# Redesigning a minibinder against a Xanthomonadales cytoplasmic protein

The most distinctive residue at this site was an aspartate in a target loop, where arginine, serine and tyrosine side chains from the starting binder converged. The target was a cytoplasmic protein from Xanthomonadales, possibly a single domain of it, and the binder was a 90-residue miniprotein that met it with four strands.

Target sequence: MTQVQTRMSRTSELSFNRQALASSQIAVCVYCLKEFQPSRITEWVDEGSGGETALCPFCDIDAVAGFNGEVDSAWVADEHRKQLEYK

Starting binder: QRKIRLRNTFGNLTVVVRIKEEDGILMLGIRLARLNPETGEYSVVSFYFFYDAKLVTLDDVLDEIREVLEENDVEPSHIEEVLSSVRAAQ

This is the structural model for those sequences.
């Protein structure tokens, strides 16, 4: 099934994304570039009223984004570059 | 477990410090989330540092935290509270 999965593929930002990730088809860490099922996320940073932000289950970095359908590889690559520039 | 996670909240600022040691590497994570009370939106910056766990000292980690928080305009008294919580967790 490939219908609709190719539009508006990114479901979340990198922060405050617990709701969005819970309903996403796939998660991607833009730091280590691994793709995984959102259900693999077991740790979250709790920020009070702002909500919660996912930690990558592989590298523990708070750089996880959600997608439905195709992963937007250009966006992921750009975000990965930004992670490396900030150190 | 070999993880430390500390959260300190100062009004609209939340500071999270995470320290994890794995496979001879100590990771220090510092996350600052600021609520803009006029818009209700958060701005977030995160910093990660990696050290040889056999060489790094507590003072090295505390110095890094202080430097990051100072550079990001955290009030001196709040910085000292964060550092105190890290010392207490070690």
């Amino acid at each position: 099934m490939t219908q609709v999965q190719t539009r508006m593929s990114r479901t979340s930002e990198l922060s405050f994304n617990r709701q969005a990730l819970a309903s996403s088809q796939i998660a991607v860490c833009v730091y280590c570039l691994k793709e995984f099922q959102p259900s693999r996320i077991t740790e979250w940073v709790d920020e009070g009223s702002g909500g919660e932000t996912a930690l990558c289950p592989f590298c523990d970095i708070d750089a996880v984004a959600g997608f439905n359908g195709e992963v937007d590889s250009a966006w992921v690559a750009d975000e990965h570059r930004k992670q490396l520039e900030y150190k | 477990q070999r993880k430390i996670r500390l959260r300190n909240t100062f009004g609209n600022l939340t500071v999270v410090v995470r320290i994890k040691e794995e496979d001879g590497i100590l990771m220090l994570g510092i996350r600052l989330a600021r609520l803009n009370p006029e818009t209700g939106e958060y701005s977030v910056v995160s910093f990660y540092f990696f050290y040889d766990a056999k060489l790094v000292t507590l003072d090295d980690v505390l110095d890094e935290i202080r430097e990051v928080l100072e550079e990001n305009d955290v009030e001196p008294s709040h910085i000292e509270e964060v550092l105190s919580s890290v010392r207490a967790a070690q």

Nothing here was assayed: all structures and outcomes were computed predictions.

## Round 1: A33L

A33L reduced predicted binding. Binder Ala33, on strand 3, had only grazed target Phe16 and Glu47, and with leucine there was no reliable bound pose. The larger side chain may have lacked room, and the starting design remained the running best.

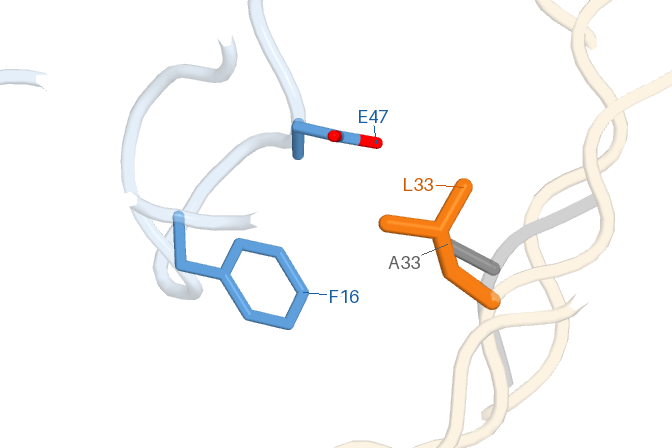
A33L near target Phe16 and Glu47, with the old side chain gray, the new one orange and target residues blue. The close-ups each come from a single predicted structure, whose polar contacts are dashed; the discussion ignores those that don't recur across predictions.

## Round 2: R7K+R18Y

R7K+R18Y was strongly disfavored by the calculation. Binder Arg7, on strand 1, had brushed target Asp46 and Gly48. Arg18, on strand 2, had rested against target Leu55 and held Asp60 through a salt bridge and a backbone hydrogen bond. Lysine kept its position's charge while tyrosine did not, but the loss of a convincing pose could not be assigned to either alone.

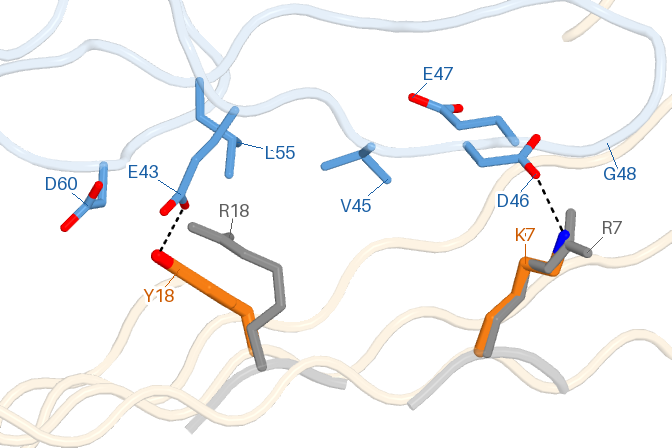
R7K+R18Y with target Asp46, Gly48, Leu55 and Asp60.

## Round 3: R31A

R31A was expected to be a much weaker binder. From strand 3, binder Arg31 had formed salt bridges with target Glu47 and Asp62, hydrogen-bonded to Ser15 and Thr53, and lain against Val45. Alanine offered neither the reach nor the charge for this acidic patch, probably explaining why no dependable complex emerged.

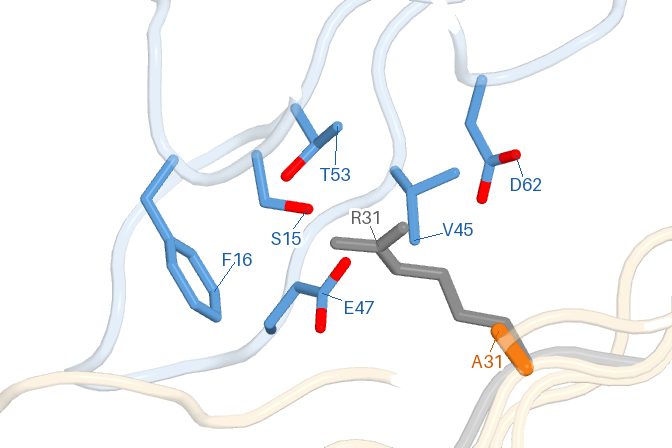
R31A laid onto the earlier pose, near target Ser15, Glu47, Thr53 and Asp62.

## Round 4: R31Q

Predicted binding fell sharply with R31Q. Glutamine could still donate hydrogen bonds, but it was shorter than arginine and neutral, and the binder's placement became uncertain. Polarity alone seemed insufficient between target Glu47 and Asp62.

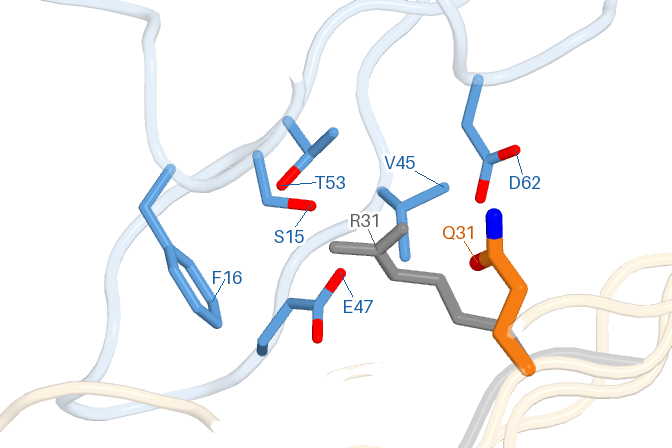
R31Q overlaid on the earlier pose, with target Ser15, Glu47 and Asp62.

## Round 5: E21V

E21V left predicted binding essentially unchanged. Neither glutamate nor valine at this strand 2 position touched the target consistently, which fitted the neutral result. The substitution was not kept.

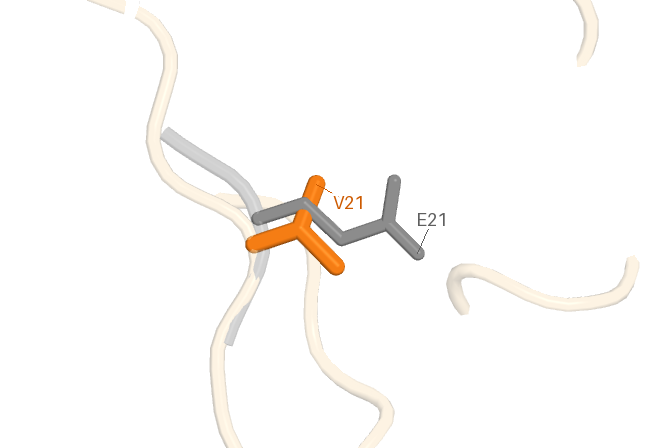
E21V, with no target residue close enough to draw.

## Round 6: T14R

T14R was computed to be highly unfavorable. Binder Thr14, on strand 2, had no persistent target contact, yet arginine left the complex without a trustworthy pose. Lost contacts could not explain this, though crowding by the longer side chain was a possibility.

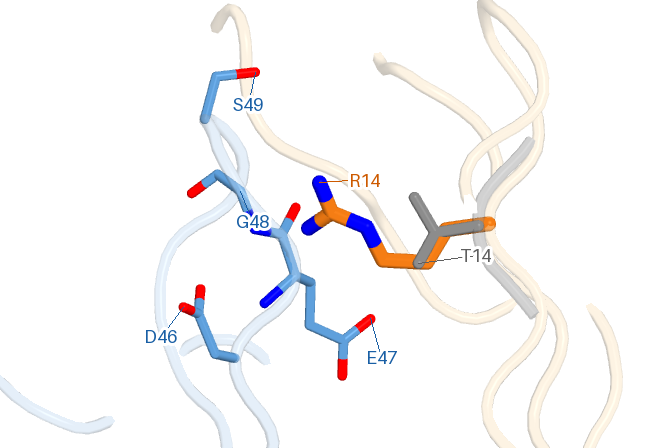
T14R placed on the earlier pose, beside target Asp46, Glu47, Gly48 and Ser49.

## Round 7: R31F+F50I

R31F+F50I greatly reduced predicted binding. Phenylalanine could not reproduce the polar network of binder Arg31, whereas Phe50, on strand 4, had only skimmed target Tyr31 and Ile61. No reliable pose resulted. The earlier single substitutions made losing arginine the likelier cause, although this pair did not isolate it.

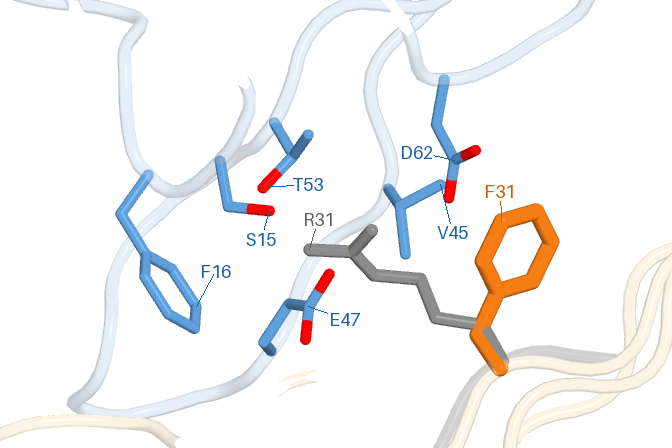
R31F superposed on the earlier pose, near target Val45, Glu47 and Asp62.

## Round 8: Y48N

Y48N improved predicted binding and became the running best. Binder Tyr48, on strand 4, had leaned on target Ile61 and Asp62, hydrogen-bonding to both the side chain and backbone of Asp62. The smaller asparagine retained the Ile61 contact and the side-chain hydrogen bond.

Elsewhere, binder Arg31, Ala33 and Phe49 gained packing against target Asp62, Glu47 and Lys87, respectively, while binder Arg18 lost its salt bridge to target Asp60. Removing the ring may have let the sheet settle more closely around Asp62.

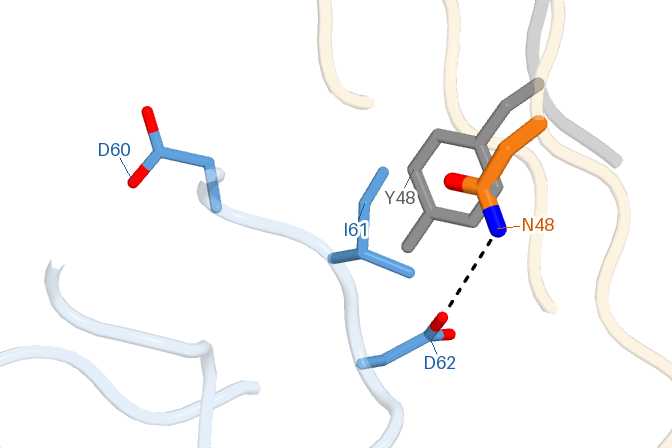
Y48N beside target Asp60, Ile61 and Asp62.

## Round 9: R31K

R31K was strongly disfavored relative to the new running best. Lysine preserved the salt bridges to target Glu47 and Asp62 and the hydrogen bond to Ser15, but lost Thr53 and Val45. Binder Asn48 also lost its bond to target Asp62. Charge was apparently only part of the requirement, with arginine's broad, flat guanidinium group able to serve more partners at once.

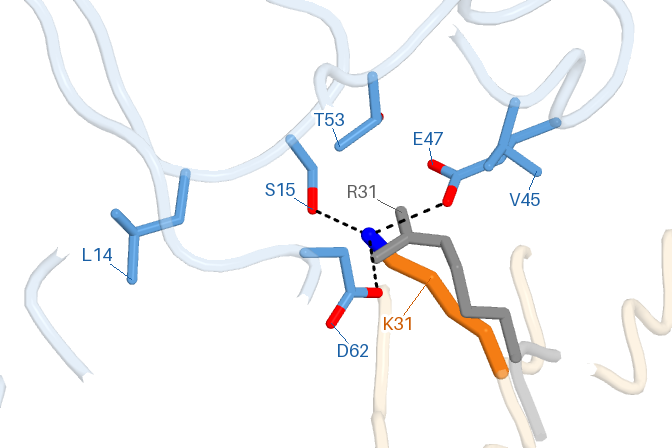
R31K among target Ser15, Val45, Glu47, Thr53 and Asp62.

## Round 10: S46E

With S46E, the design was expected to bind far more weakly. Binder Ser46, on strand 4, had hydrogen-bonded to target Asp62, and the variant could not be placed with confidence. Replacing a small hydroxyl donor with a longer, negative side chain probably introduced repulsion.

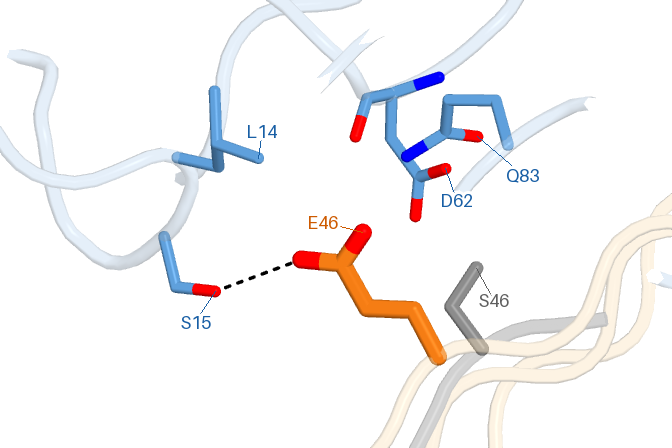
S46E near target Leu14, Ser15, Asp62 and Gln83.

## Round 11: Y42M+F50Q

The calculation heavily disfavored Y42M+F50Q. Binder Tyr42, on strand 4, had covered target Phe16, Ser49 and Gly50, with hydrogen bonds to Ser49 and the Gly50 backbone. Binder Phe50 had by now settled against target Tyr31 and Ile61. Both rings disappeared together, along with any credible pose, so their contributions could not be separated.

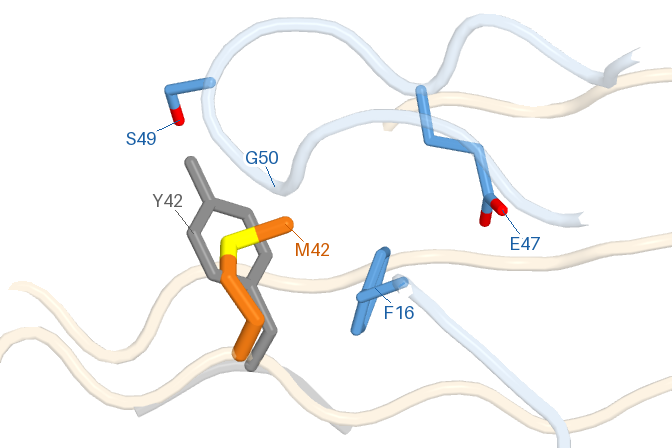
Y42M with target Phe16, Glu47, Ser49 and Gly50.

## Round 12: R31Y+F50Y

R31Y+F50Y brought a large reduction in predicted binding. Tyrosine at binder position 31 could not form the salt bridges to target Glu47 and Asp62, while at position 50 it added a hydroxyl near target Tyr31 and Ile61. The docking became uncertain, with the missing arginine again the main suspect.

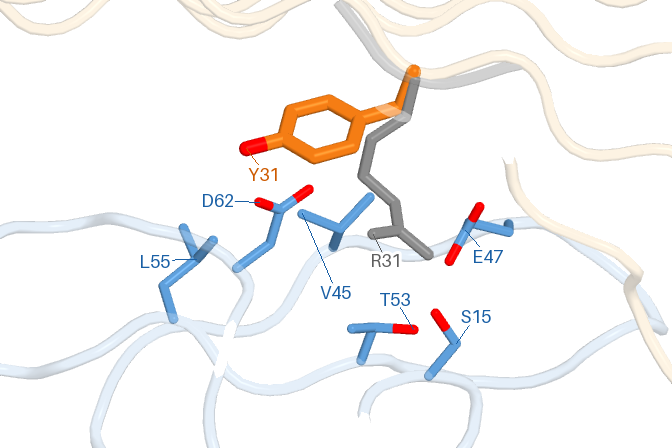
R31Y laid onto the earlier pose, near target Glu47, Thr53 and Asp62.

## Round 13: R5Q+Y42W

R5Q+Y42W was expected to be a stronger binder, and both substitutions joined Y48N in the running best. On strand 1, binder Gln5 gave up arginine's salt bridge to target Glu43 but kept the hydrogen bond to the Trp44 backbone. It also reached the Asp46 backbone and packed against Val45. An amide, being both donor and acceptor, plausibly suited this target strand.

Binder Trp42 still covered target Phe16, Ser49 and Gly50, without tyrosine's hydrogen bonds. Binder Arg7 gained packing against target Glu47 and Gly48, while binder Ala33 and Phe49 lost their contacts. Neither substitution could take sole credit.

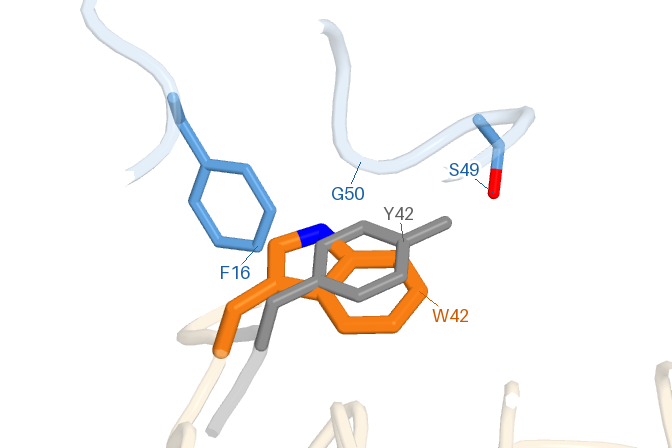
Y42W beside target Phe16, Ser49 and Gly50.

## Round 14: T14K

T14K was computed to be very unfavorable. Binder Thr14 had come to rest on target Glu47, whereas lysine only grazed Asp46 and Ser49. Binder Gln5 lost its contacts with target Val45 and Asp46, and Arg7 lost target Gly48. New salt bridges from binder Lys3 and Arg18 to target Asp60 and Asp62 did not compensate. Together with T14R, this suggested that long cations fitted poorly here despite the nearby acids.

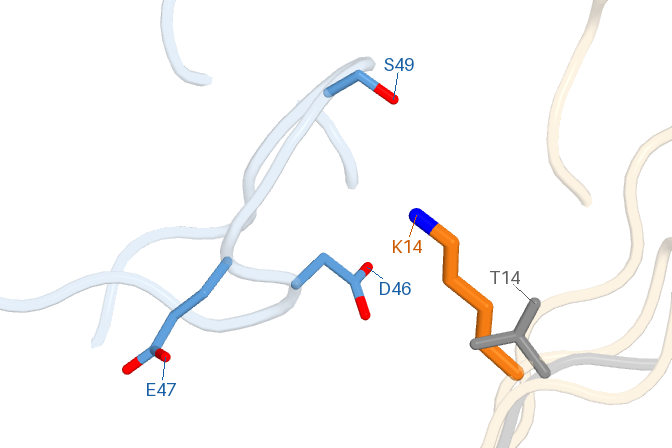
T14K near target Asp46, Glu47 and Ser49.

## Round 15: F50I

Predicted binding was about the same with F50I, which was not carried forward. Isoleucine lost the ring's contact with target Ile61, and binder Phe47 left target Tyr86, while binder Arg18 gained a salt bridge to target Asp62. This tolerance pointed further toward R31F as the problem in round 7, albeit on a different background.

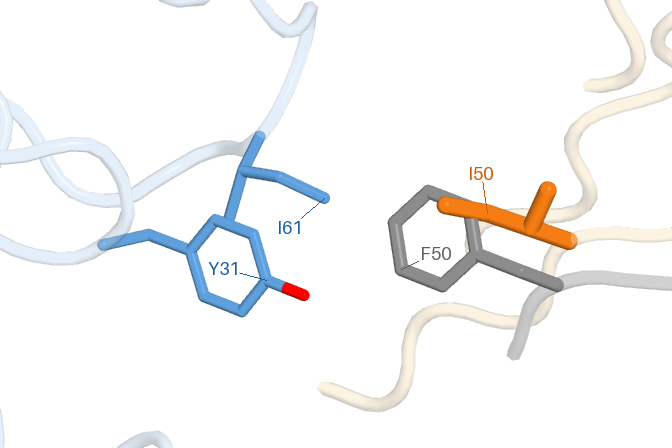
F50I with target Tyr31 and Ile61.

## Round 16: W42R

W42R was disfavored by the calculation. Arginine still touched target Phe16 and hydrogen-bonded to the Gly50 backbone, but lacked tryptophan's packing over Ser49 and Gly50. A broad aromatic face seemed more useful here than the added hydrogen bond.

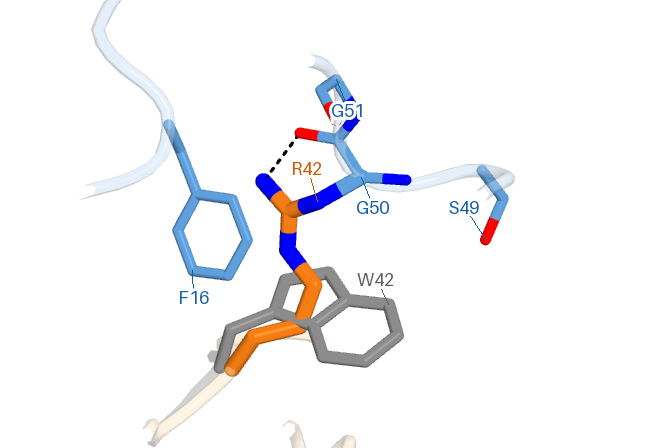
W42R near target Phe16, Ser49, Gly50 and Gly51.

## Round 17: R31E+S46D

R31E+S46D reduced predicted binding drastically. Binder Arg31 and Ser46 had both engaged target Asp62, and with two carboxylates in their place no convincing pose remained. Repulsion from target Asp62 and Glu47 was a reasonable inference, though each substitution's share was unknown.

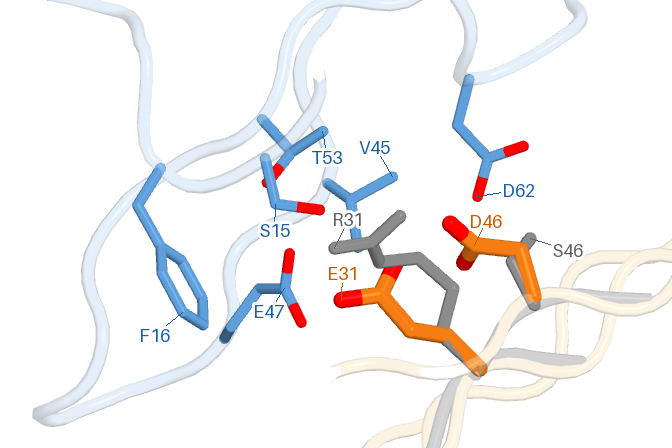
R31E+S46D overlaid on the earlier pose, with target Ser15, Glu47 and Asp62.

## Round 18: R7E

R7E was expected to be a weaker binder. In the running best, binder Arg7 lay along target Asp46, Glu47 and Gly48, holding Asp46 through a salt bridge and a backbone hydrogen bond. Glutamate scarcely reached that stretch, probably because like charges repelled. Neighboring binder Gln5 also lost target Val45 and Asp46.

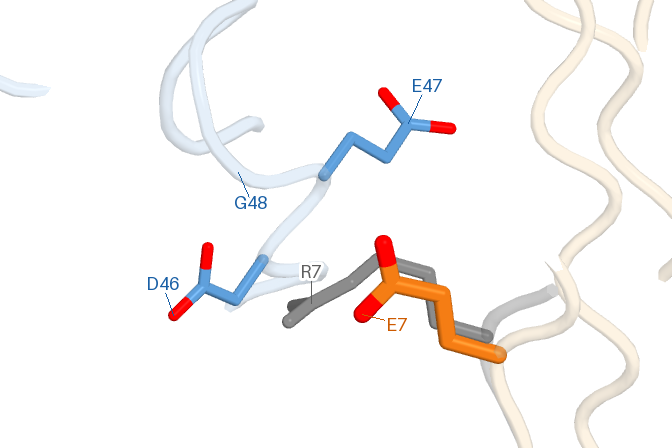
R7E beside target Asp46, Glu47 and Gly48.

## Round 19: Q5R+R18F

Q5R+R18F was computed to be strongly unfavorable. It removed the binder amide that bonded to the target's Trp44 and Asp46 backbone, and put a rigid ring where binder Arg18 had lain against target Val45 and Leu55. No dependable pose was found. Earlier designs had docked with Arg5, casting suspicion on R18F, but that substitution was never tested alone.

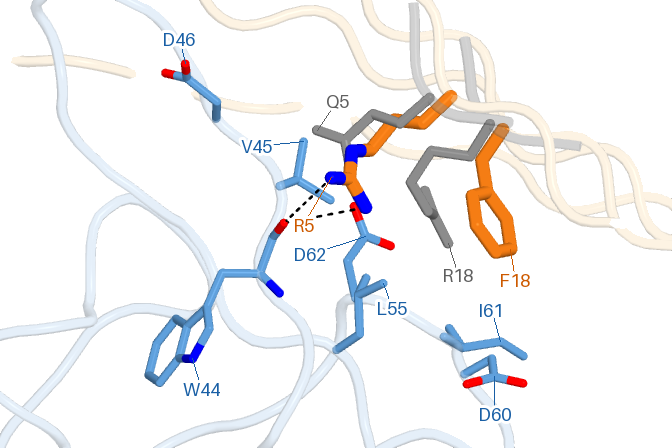
Q5R+R18F with target Trp44, Val45, Asp46, Leu55 and Asp60.

## The final design and what this target wants

The overall best was the round 13 design, R5Q+Y42W+Y48N. Its predicted binding was much improved over the start, and its interface was modelled with confidence.

Final binder: QRKIQLRNTFGNLTVVVRIKEEDGILMLGIRLARLNPETGEWSVVSFNFFYDAKLVTLDDVLDEIREVLEENDVEPSHIEEVLSSVRAAQ

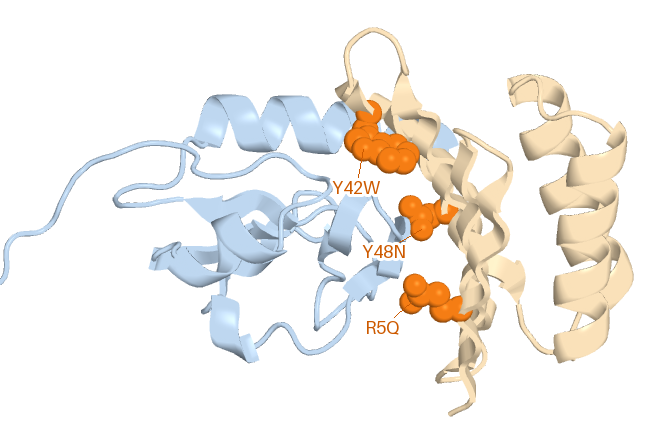
The final complex, with the target pale blue, the binder pale orange and side chains that differ from the start as orange spheres.

Above all, the predictions favored arginine at binder position 31, bridging target Glu47 and Asp62 while bonding to Ser15 and Thr53. Even lysine fell far short. Compact, neutral hydrogen-bond donors, binder Ser46 and Asn48, completed the setting around target Asp62.

Along the target strand from Trp44 to Gly48, the favored binder had glutamine at position 5, arginine at 7 and a small threonine at 14. An aromatic ring at position 42 covered target Phe16, Ser49 and Gly50, although Trp42 and Gln5 were shown to help only as a pair. Binder Arg18 looked worth keeping, on the evidence of paired substitutions alone, while positions 21 and 50 tolerated valine and isoleucine, respectively.

The calculations argued against acidic side chains at binder positions 7 and 46, any tested replacement of Arg31, leucine at 33 and long cations at 14. Acidic as this site was, positive charge appeared to help only where the side chain also fitted.